Mutating a minibinder against a bacterial lipoprotein

The target is a bacterial lipoprotein, with this sequence: MKRAPLLMMAVLLAGCATQDRLTTADTRSENVGHQRLRPDAGGGTGQIQPYALAASEGYRMPQLHTAPDPVVGERDPRTSLPPTTVCLQVVVDAQGSVERSIPLTDRSECSAGEAPENAPLLQAAQEAVAMWKYSSAAVCDFAAGKVPADRGDCRSAERVEPVAVTLQYAFTFEVVKGRQTVRTQGK

Our starting binder has 69 residues: SSRYFFFYMTENGEILLILIFKKKKVKKFDEKTYKKAEKFIDELAKAKGIDISENEKKRIIKQIKLVIQ

Here is the predicted structure of the unmutated complex.
Amino acid sequence: MKRAPLLMMAVLLAGCATQDRLTTADTRSENVGHQRLRPDAGGGTGQIQPYALAASEGYRMPQLHTAPDPVVGERDPRTSLPPTTVCLQVVVDAQGSVERSIPLTDRSECSAGEAPENAPLLQAAQEAVAMWKYSSAAVCDFAAGKVPADRGDCRSAERVEPVAVTLQYAFTFEVVKGRQTVRTQGK
Amino acid sequence: SSRYFFFYMTENGEILLILIFKKKKVKKFDEKTYKKAEKFIDELAKAKGIDISENEKKRIIKQIKLVIQ
């Protein structure tokens, strides 16, 4: 993913173009540096304990290999639908399979997913992502003095540990005279 | 124990990779846990040199809660 904060803000408000970059960003080296924050040590039983990577660790982003598009079909009988965007959080397990997906509605570009008439669009998207396959995300351990400049490049790591990750995707549906189309952003 | 990664793109296009270390399932997302998550996001934003609004911070935490429950 390419970062352009001022440009991205304007494009995000204008729609789909910036969403092409939501989840395929290659920010692994940049993100690894920021992950060194030490989490608060407290917390009760069963609570989240924030975790930062050690200085000798790296993070490899997952890579999507198989990604069929959503199929709406007869579940949505509408024959005319202006471009309508719904979004998902997709939980990818350590084996590269989709463990589950969760509707994401609290971003401005995703609010159409709150409307009950758009539930078939969310369902179609959730059924599609359930078939997706990735090369998993991973945490990599590097030997002392062997940390690469790109800490997301795990080829020289002593140990590679597959891990789960949650990603975000946007799906824009349109129906013109009964013809259904979909564009998936974030693939 | 397991590690949960949460990839998030801010409204300004900045990338956050939030790491959660779970030793067991979270039974309750209480006020104490919420406050710790807020503090963590503030520290991460400061380390990245970015601004995250209070509303966006609440959204990030809500989304994390949905994933870990």
């Amino acid at each position: 993913m390419k970062r352009a904060p001022l440009l991205m803000m304007a494009v995000l408000l204008a729609g789909c173009a910036t969403q092409d970059r939501l989840t395929t960003a290659d920010t692994r080296s940049e993100n690894v540096g920021h992950q060194r924050l030490r989490p608060d040590a407290g917390g009760g039983t069963g609570q989240i304990q924030p975790y930062a990577l050690a200085a000798s660790e790296g993070y490899r982003m997952p890579q999507l290999h198989t990604a069929p598009d959503p199929v709406v079909g007869e579940r949505d009988p509408r024959t005319s639908l202006p471009p309508t965007t719904v979004c998902l959080q997709v939980v990818v397990d350590a084996q590269g399979s989709v463990e589950r997906s969760i509707p994401l509605t609290d971003r401005s570009e995703c609010s159409a997913g709150e409307a009950p008439e758009n539930a078939p669009l969310l369902q179609a998207a959730q059924e599609a992502v359930a078939m997706w396959k990735y090369s998993s995300a991973a945490v990599c351990d590097f030997a002392a003095g062997k940390v690469p400049a790109d800490r997301g490049d795990c080829r020289s790591a002593e140990r590679v540990e597959p891990v789960a990750v949650t990603l975000q995707y946007a799906f824009t549906f349109e129906v013109v005279k009964g013809r259904q189309t979909v564009r998936t952003q974030g693939k | 124990s397991s590690r949960y990664f949460f990839f998030y793109m801010t409204e300004n296009g900045e990338i956050l990779l939030i790491l959660i270390f779970k030793k067991k399932k979270v039974k309750k997302f209480d006020e104490k846990t919420y406050k710790k998550a807020e503090k963590f996001i503030d520290e991460l934003a400061k380390a990245k040199g970015i601004d995250i609004s209070e509303n966006e911070k609440k959204r990030i935490i809500k989304q994390i809660k949905l994933v870990i429950q």

Every structure and every effect here comes from computation, not from experiment.

1. When you put Leu19Pro into the starting binder, predicted affinity rises sharply. In the second strand, leucine touches the target's Tyr51, Ala52 and Leu53 and pairs with the Tyr51 backbone. Proline keeps only the packing against Tyr51, but the binder shifts, bringing its Phe5 against that tyrosine too. Perhaps the constrained backbone favors a better overall fit. This mutant becomes the template, the best design so far, on which we build.

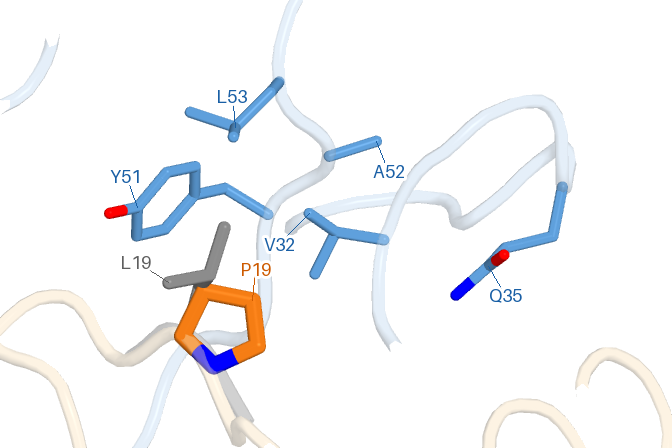
Leu19Pro, with the old side chain in gray, the new one in orange, and target residues including Tyr51, Ala52 and Leu53 in blue. In every panel, a dashed line is a polar contact in that particular model; only those that persist from model to model count as bonds in the text.

2. With Leu16Ile, the binder is expected to bind less readily than the template. Neither side chain at this second-strand position holds a contact with the target, while the binder's Ile64 and Ile68 lose the target's Ile48 and Gln47, respectively. The cost seems indirect, and we keep leucine.

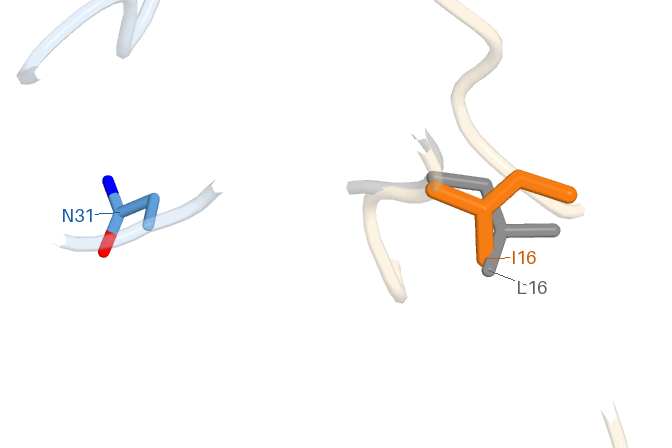
Leu16Ile, shown with the target's Asn31.

3. For Thr10Tyr/Pro19Tyr, the prediction is a large setback. In the template, first-strand Thr10 grazes the target's Arg107, and Pro19 rests on the target's Tyr51. The mutant cannot be placed reliably, so we have no new contacts to read. Losing proline may matter, but we cannot separate the two mutations, and neither is kept.

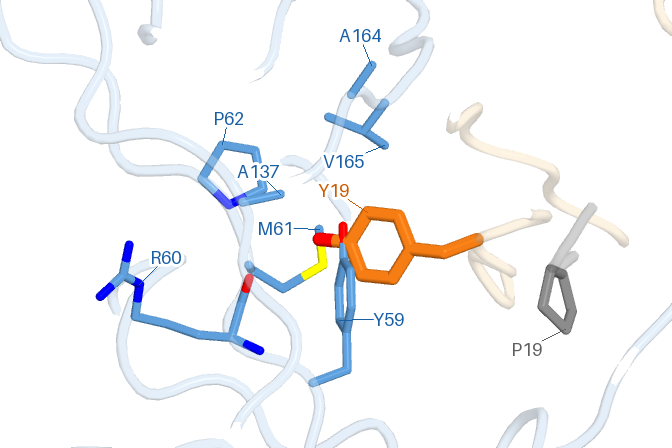
Pro19Tyr, overlaid on the template's pose, with target residues including Tyr59, Met61 and Val165.

4. Against the template, Leu44Ile is predicted to be about equivalent. This first-helix residue trades the target's Gln35 for Leu37. One hydrophobic side chain seems to serve about as well as the other, and the template stands.

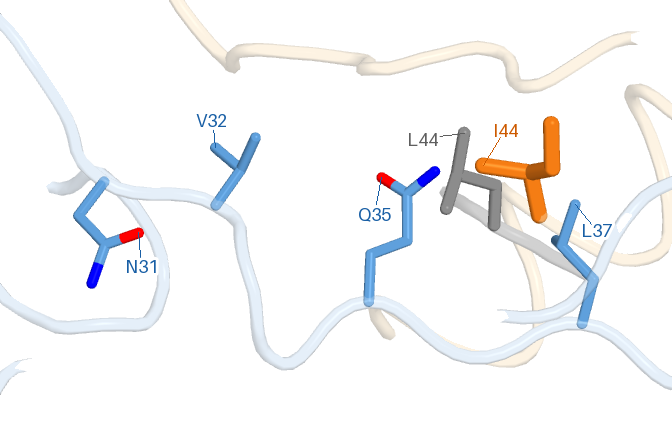
Leu44Ile, with target residues including Gln35 and Leu37.

5. Put Gln63Tyr into the second helix, and computed affinity falls. Gln63 hydrogen-bonds to the target's Gln168 and, through its own backbone, to Gln89. Tyrosine still lies against the target's Gln89 and Leu104, but exchanges those bonds for one to Asp106. The slimmer amide probably suits this polar patch better, so glutamine stays.

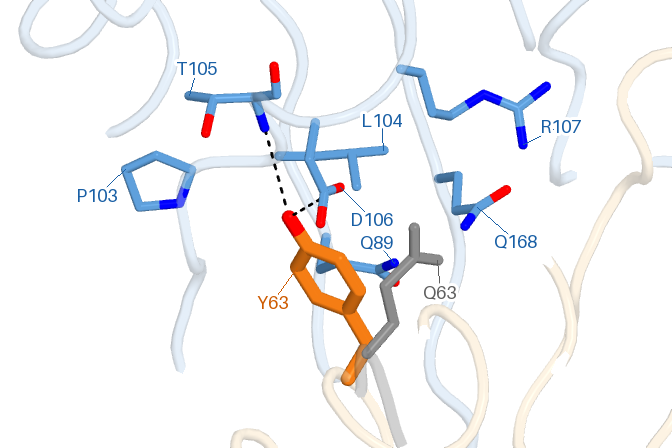
Gln63Tyr among the target's Gln89, Leu104, Asp106 and Gln168.

6. Carrying Phe21Glu/Ala37Leu, the binder is predicted to bind more readily. In the second strand, Glu21 preserves phenylalanine's backbone pairing with the target's Gln49 and its contact with Tyr51. In the first helix, where alanine only brushes the target's Ile48, Leu37 reaches Pro50. The binder's Lys23 also gains a backbone pairing with the target's Gln47. Added packing and longer pairing may both help, though neither mutation can take the credit alone. Both enter the template.

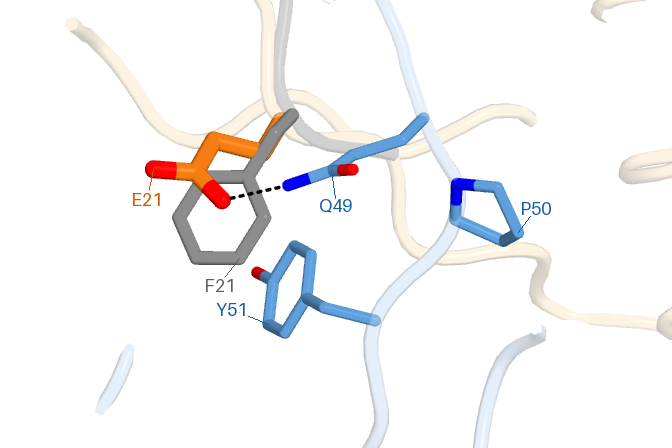
Phe21Glu beside the target's Gln49, Pro50 and Tyr51.

7. Ile15Pro comes out as a predicted improvement. Isoleucine in the second strand hardly reaches the target's Thr23, whereas proline settles against Asn31. Elsewhere, the binder's Lys36 gives up the target's Asp40 and hydrogen-bonds to Gln49. Proline's restriction of the backbone may matter more than its new contact. We carry this mutation forward.

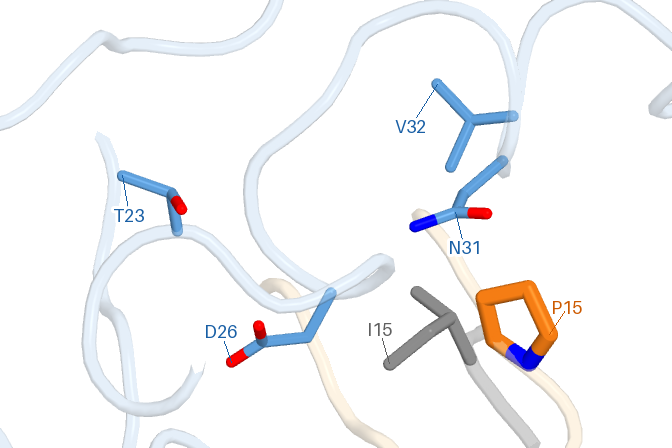
Ile15Pro with the target's Thr23, Asp26, Asn31 and Val32.

8. Next to the template, Phe6Val is modelled as a far weaker binder. The first-strand phenylalanine lies against the target's Thr166, which valine scarcely reaches, and the binder's Tyr4 loses its hydrogen bond to that threonine. Valine generally suits strands, but it appears too short to cover this surface. Phenylalanine stays.

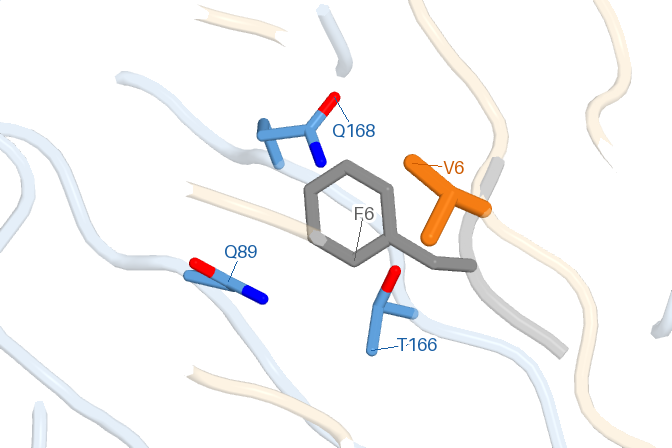
Phe6Val with the target's Gln89, Thr166 and Gln168.

9. When you put Thr33Ile into the first helix, predicted affinity holds about level. Threonine touches the target's Ile48 and hydrogen-bonds to its backbone. Isoleucine, lacking a hydroxyl, keeps only the packing, while the binder's Ile20 and Lys22 also close on Ile48. That may offset the lost bond. The template is unchanged.

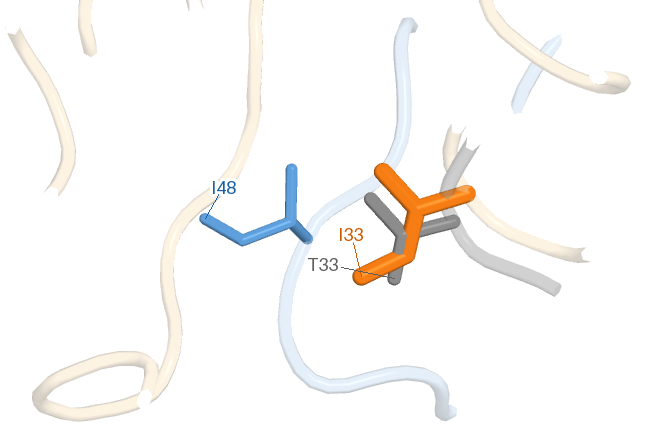
Thr33Ile beside the target's Ile48.

10. With Lys36Glu/Gln63Tyr, the binder is expected to bind less readily. First-helix residue 36 leaves the target's Gln49 and Pro50 for Gly44 and the Thr45 backbone. Tyr63 again bonds to the target's Asp106 in place of Gln89 and Gln168. Its earlier result makes tyrosine a plausible cause, but the effect of Lys36Glu alone is unknown. We keep neither.

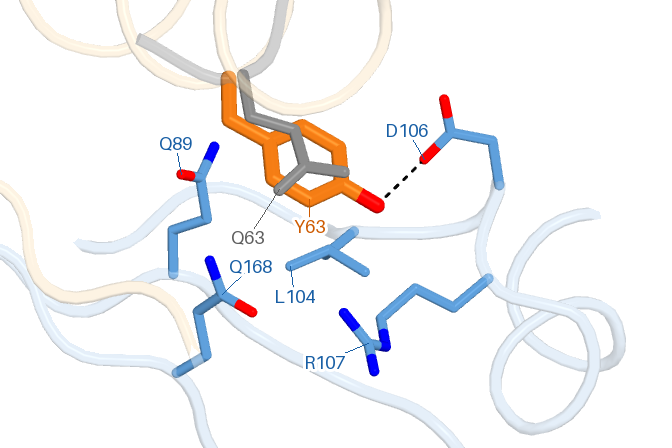
Gln63Tyr with the target's Gln89, Leu104, Asp106, Arg107 and Gln168.

11. For Arg59Tyr, the computed verdict is a major setback. Arginine in the second helix lies against the target's Asp106. Tyrosine touches both Asp106 and Leu104, but the binder shifts, and its Lys36 loses the target's Gln49 and Pro50. A flexible, positive side chain probably fits better beside the aspartate than a rigid ring does. Arginine stays.

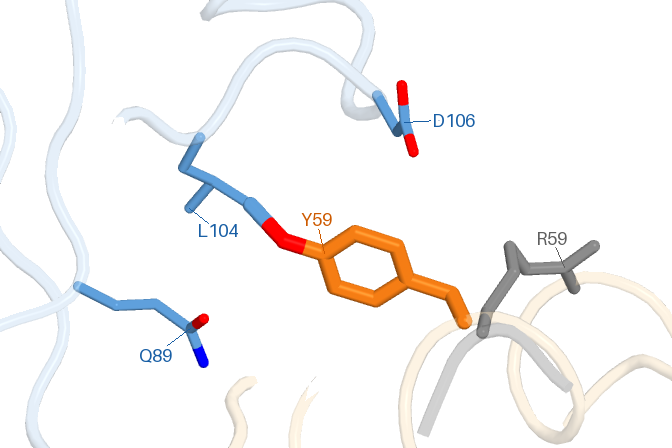
Arg59Tyr with the target's Gln89, Leu104 and Asp106.

12. Compared with the template, Pro15Val/Lys24Glu is predicted to bind much more weakly. Valine loses proline's contact with the target's Asn31, and the binder's Leu17 loses the target's Val32. Loop residue 24 goes from no lasting contact to grazing the target's Gln47. This fits a preference for proline at position 15, though the charge reversal could contribute. Neither mutation is kept.

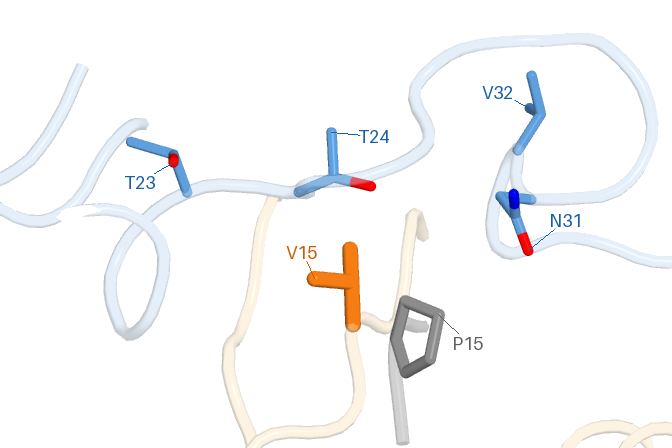
Pro15Val with the target's Thr23, Thr24, Asn31 and Val32.

13. Put Lys32Gln into the binder, and modelled affinity stays about the same. This first-helix lysine only skims the target's Thr45, and glutamine makes no lasting contact, so there seems little to gain or lose. The template stands.

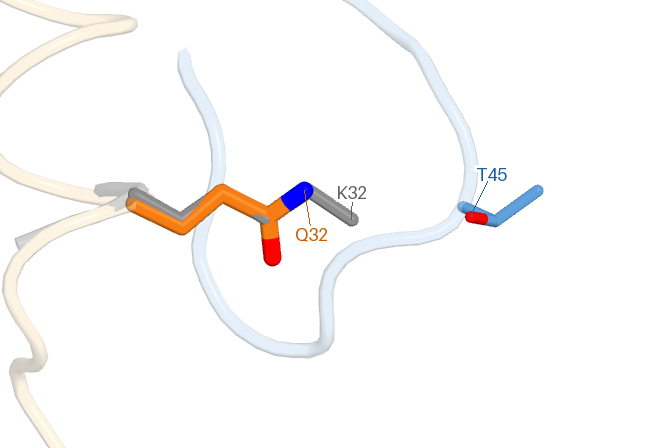
Lys32Gln with the target's Thr45.

14. Carrying Phe7Arg, the binder is predicted to bind much as before. Both first-strand residues pair with the backbone of the target's Thr166 and lie against Met61 and Leu167. Arginine gives up the target's Val32, but forms a salt bridge with Glu30 and a hydrogen bond to the Lys187 backbone. These polar gains may balance the losses, which include contacts with the target's Asn31 and Gln35. We keep phenylalanine.

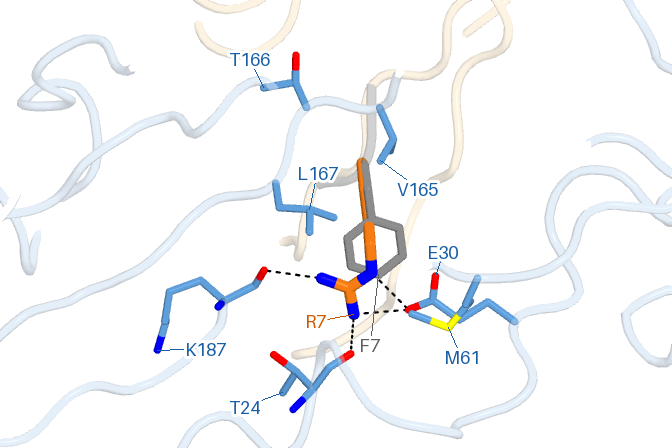
Phe7Arg among the target's Glu30, Met61, Thr166, Leu167 and Lys187.

15. Lys62Glu amounts to a roughly neutral change in predicted binding. Lysine in the second helix just brushes the target's Asp106, and glutamate holds no contact, so charge seems to matter little here. The binder's Pro15 also loses the target's Asn31 without evident cost. Lysine stays.

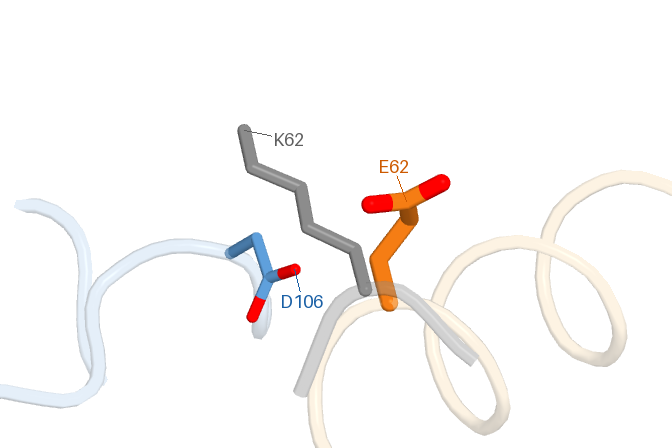
Lys62Glu with the target's Asp106.

16. Against the template, Ile20Tyr is computed to be about equivalent. Second-strand isoleucine skims the target from Ile48 to Tyr51, while tyrosine settles on Ile48. Elsewhere, the binder's Tyr4 loses its hydrogen bond to the target's Thr166, which may cancel any gain. The mutation is not kept.

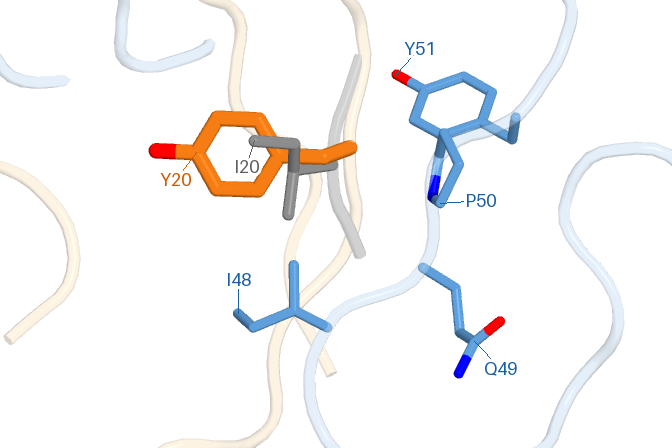
Ile20Tyr alongside the target's Ile48, Gln49, Pro50 and Tyr51.

The best design overall is therefore mutant 7, carrying Ile15Pro/Leu19Pro/Phe21Glu/Ala37Leu. Its interface is modelled with confidence, and it is predicted to bind far better than the start. Here is its sequence: SSRYFFFYMTENGEPLLIPIEKKKKVKKFDEKTYKKLEKFIDELAKAKGIDISENEKKRIIKQIKLVIQ

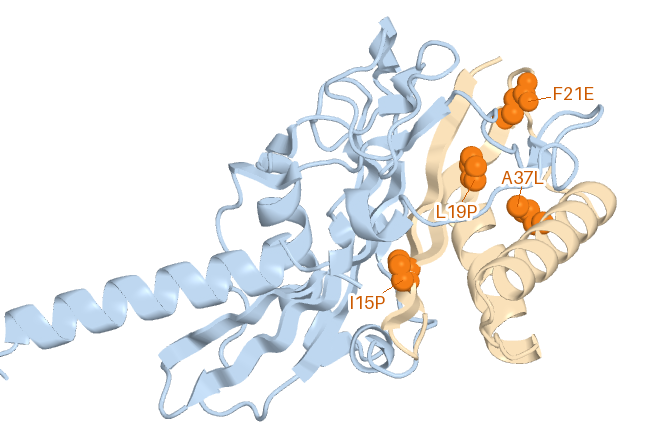
The final complex, with the target in pale blue, the binder in pale orange, and the side chains that differ from the start as orange spheres.

So what does this target want from a binder? The predictions favor backbone pairing along two stretches: binder residues 5 and 7 with the target's Ala164 and Thr166, and binder residues 19, 21 and 23 with its Tyr51, Gln49 and Gln47. In the binder's first strand, they favor a large ring at position 6, while position 7 accepts phenylalanine or arginine. In the second strand, they favor proline at 15 and especially at 19.

Among the binder's helical positions, the predictions favor a hydrogen-bonding glutamine at 63 and a flexible, positive arginine at 59. They also favor a hydrophobic leucine at 37 against the target's Pro50, at least together with the binder's Glu21. Binder positions 20, 32, 33, 44 and 62 tolerate the mutations tried, without clear gain.

The predictions advise against valine at binder position 6, isoleucine at 16, tyrosine at 59 or 63, and the double mutations that remove either proline. Above all, they warn against adding local contacts at the expense of how the whole binder sits.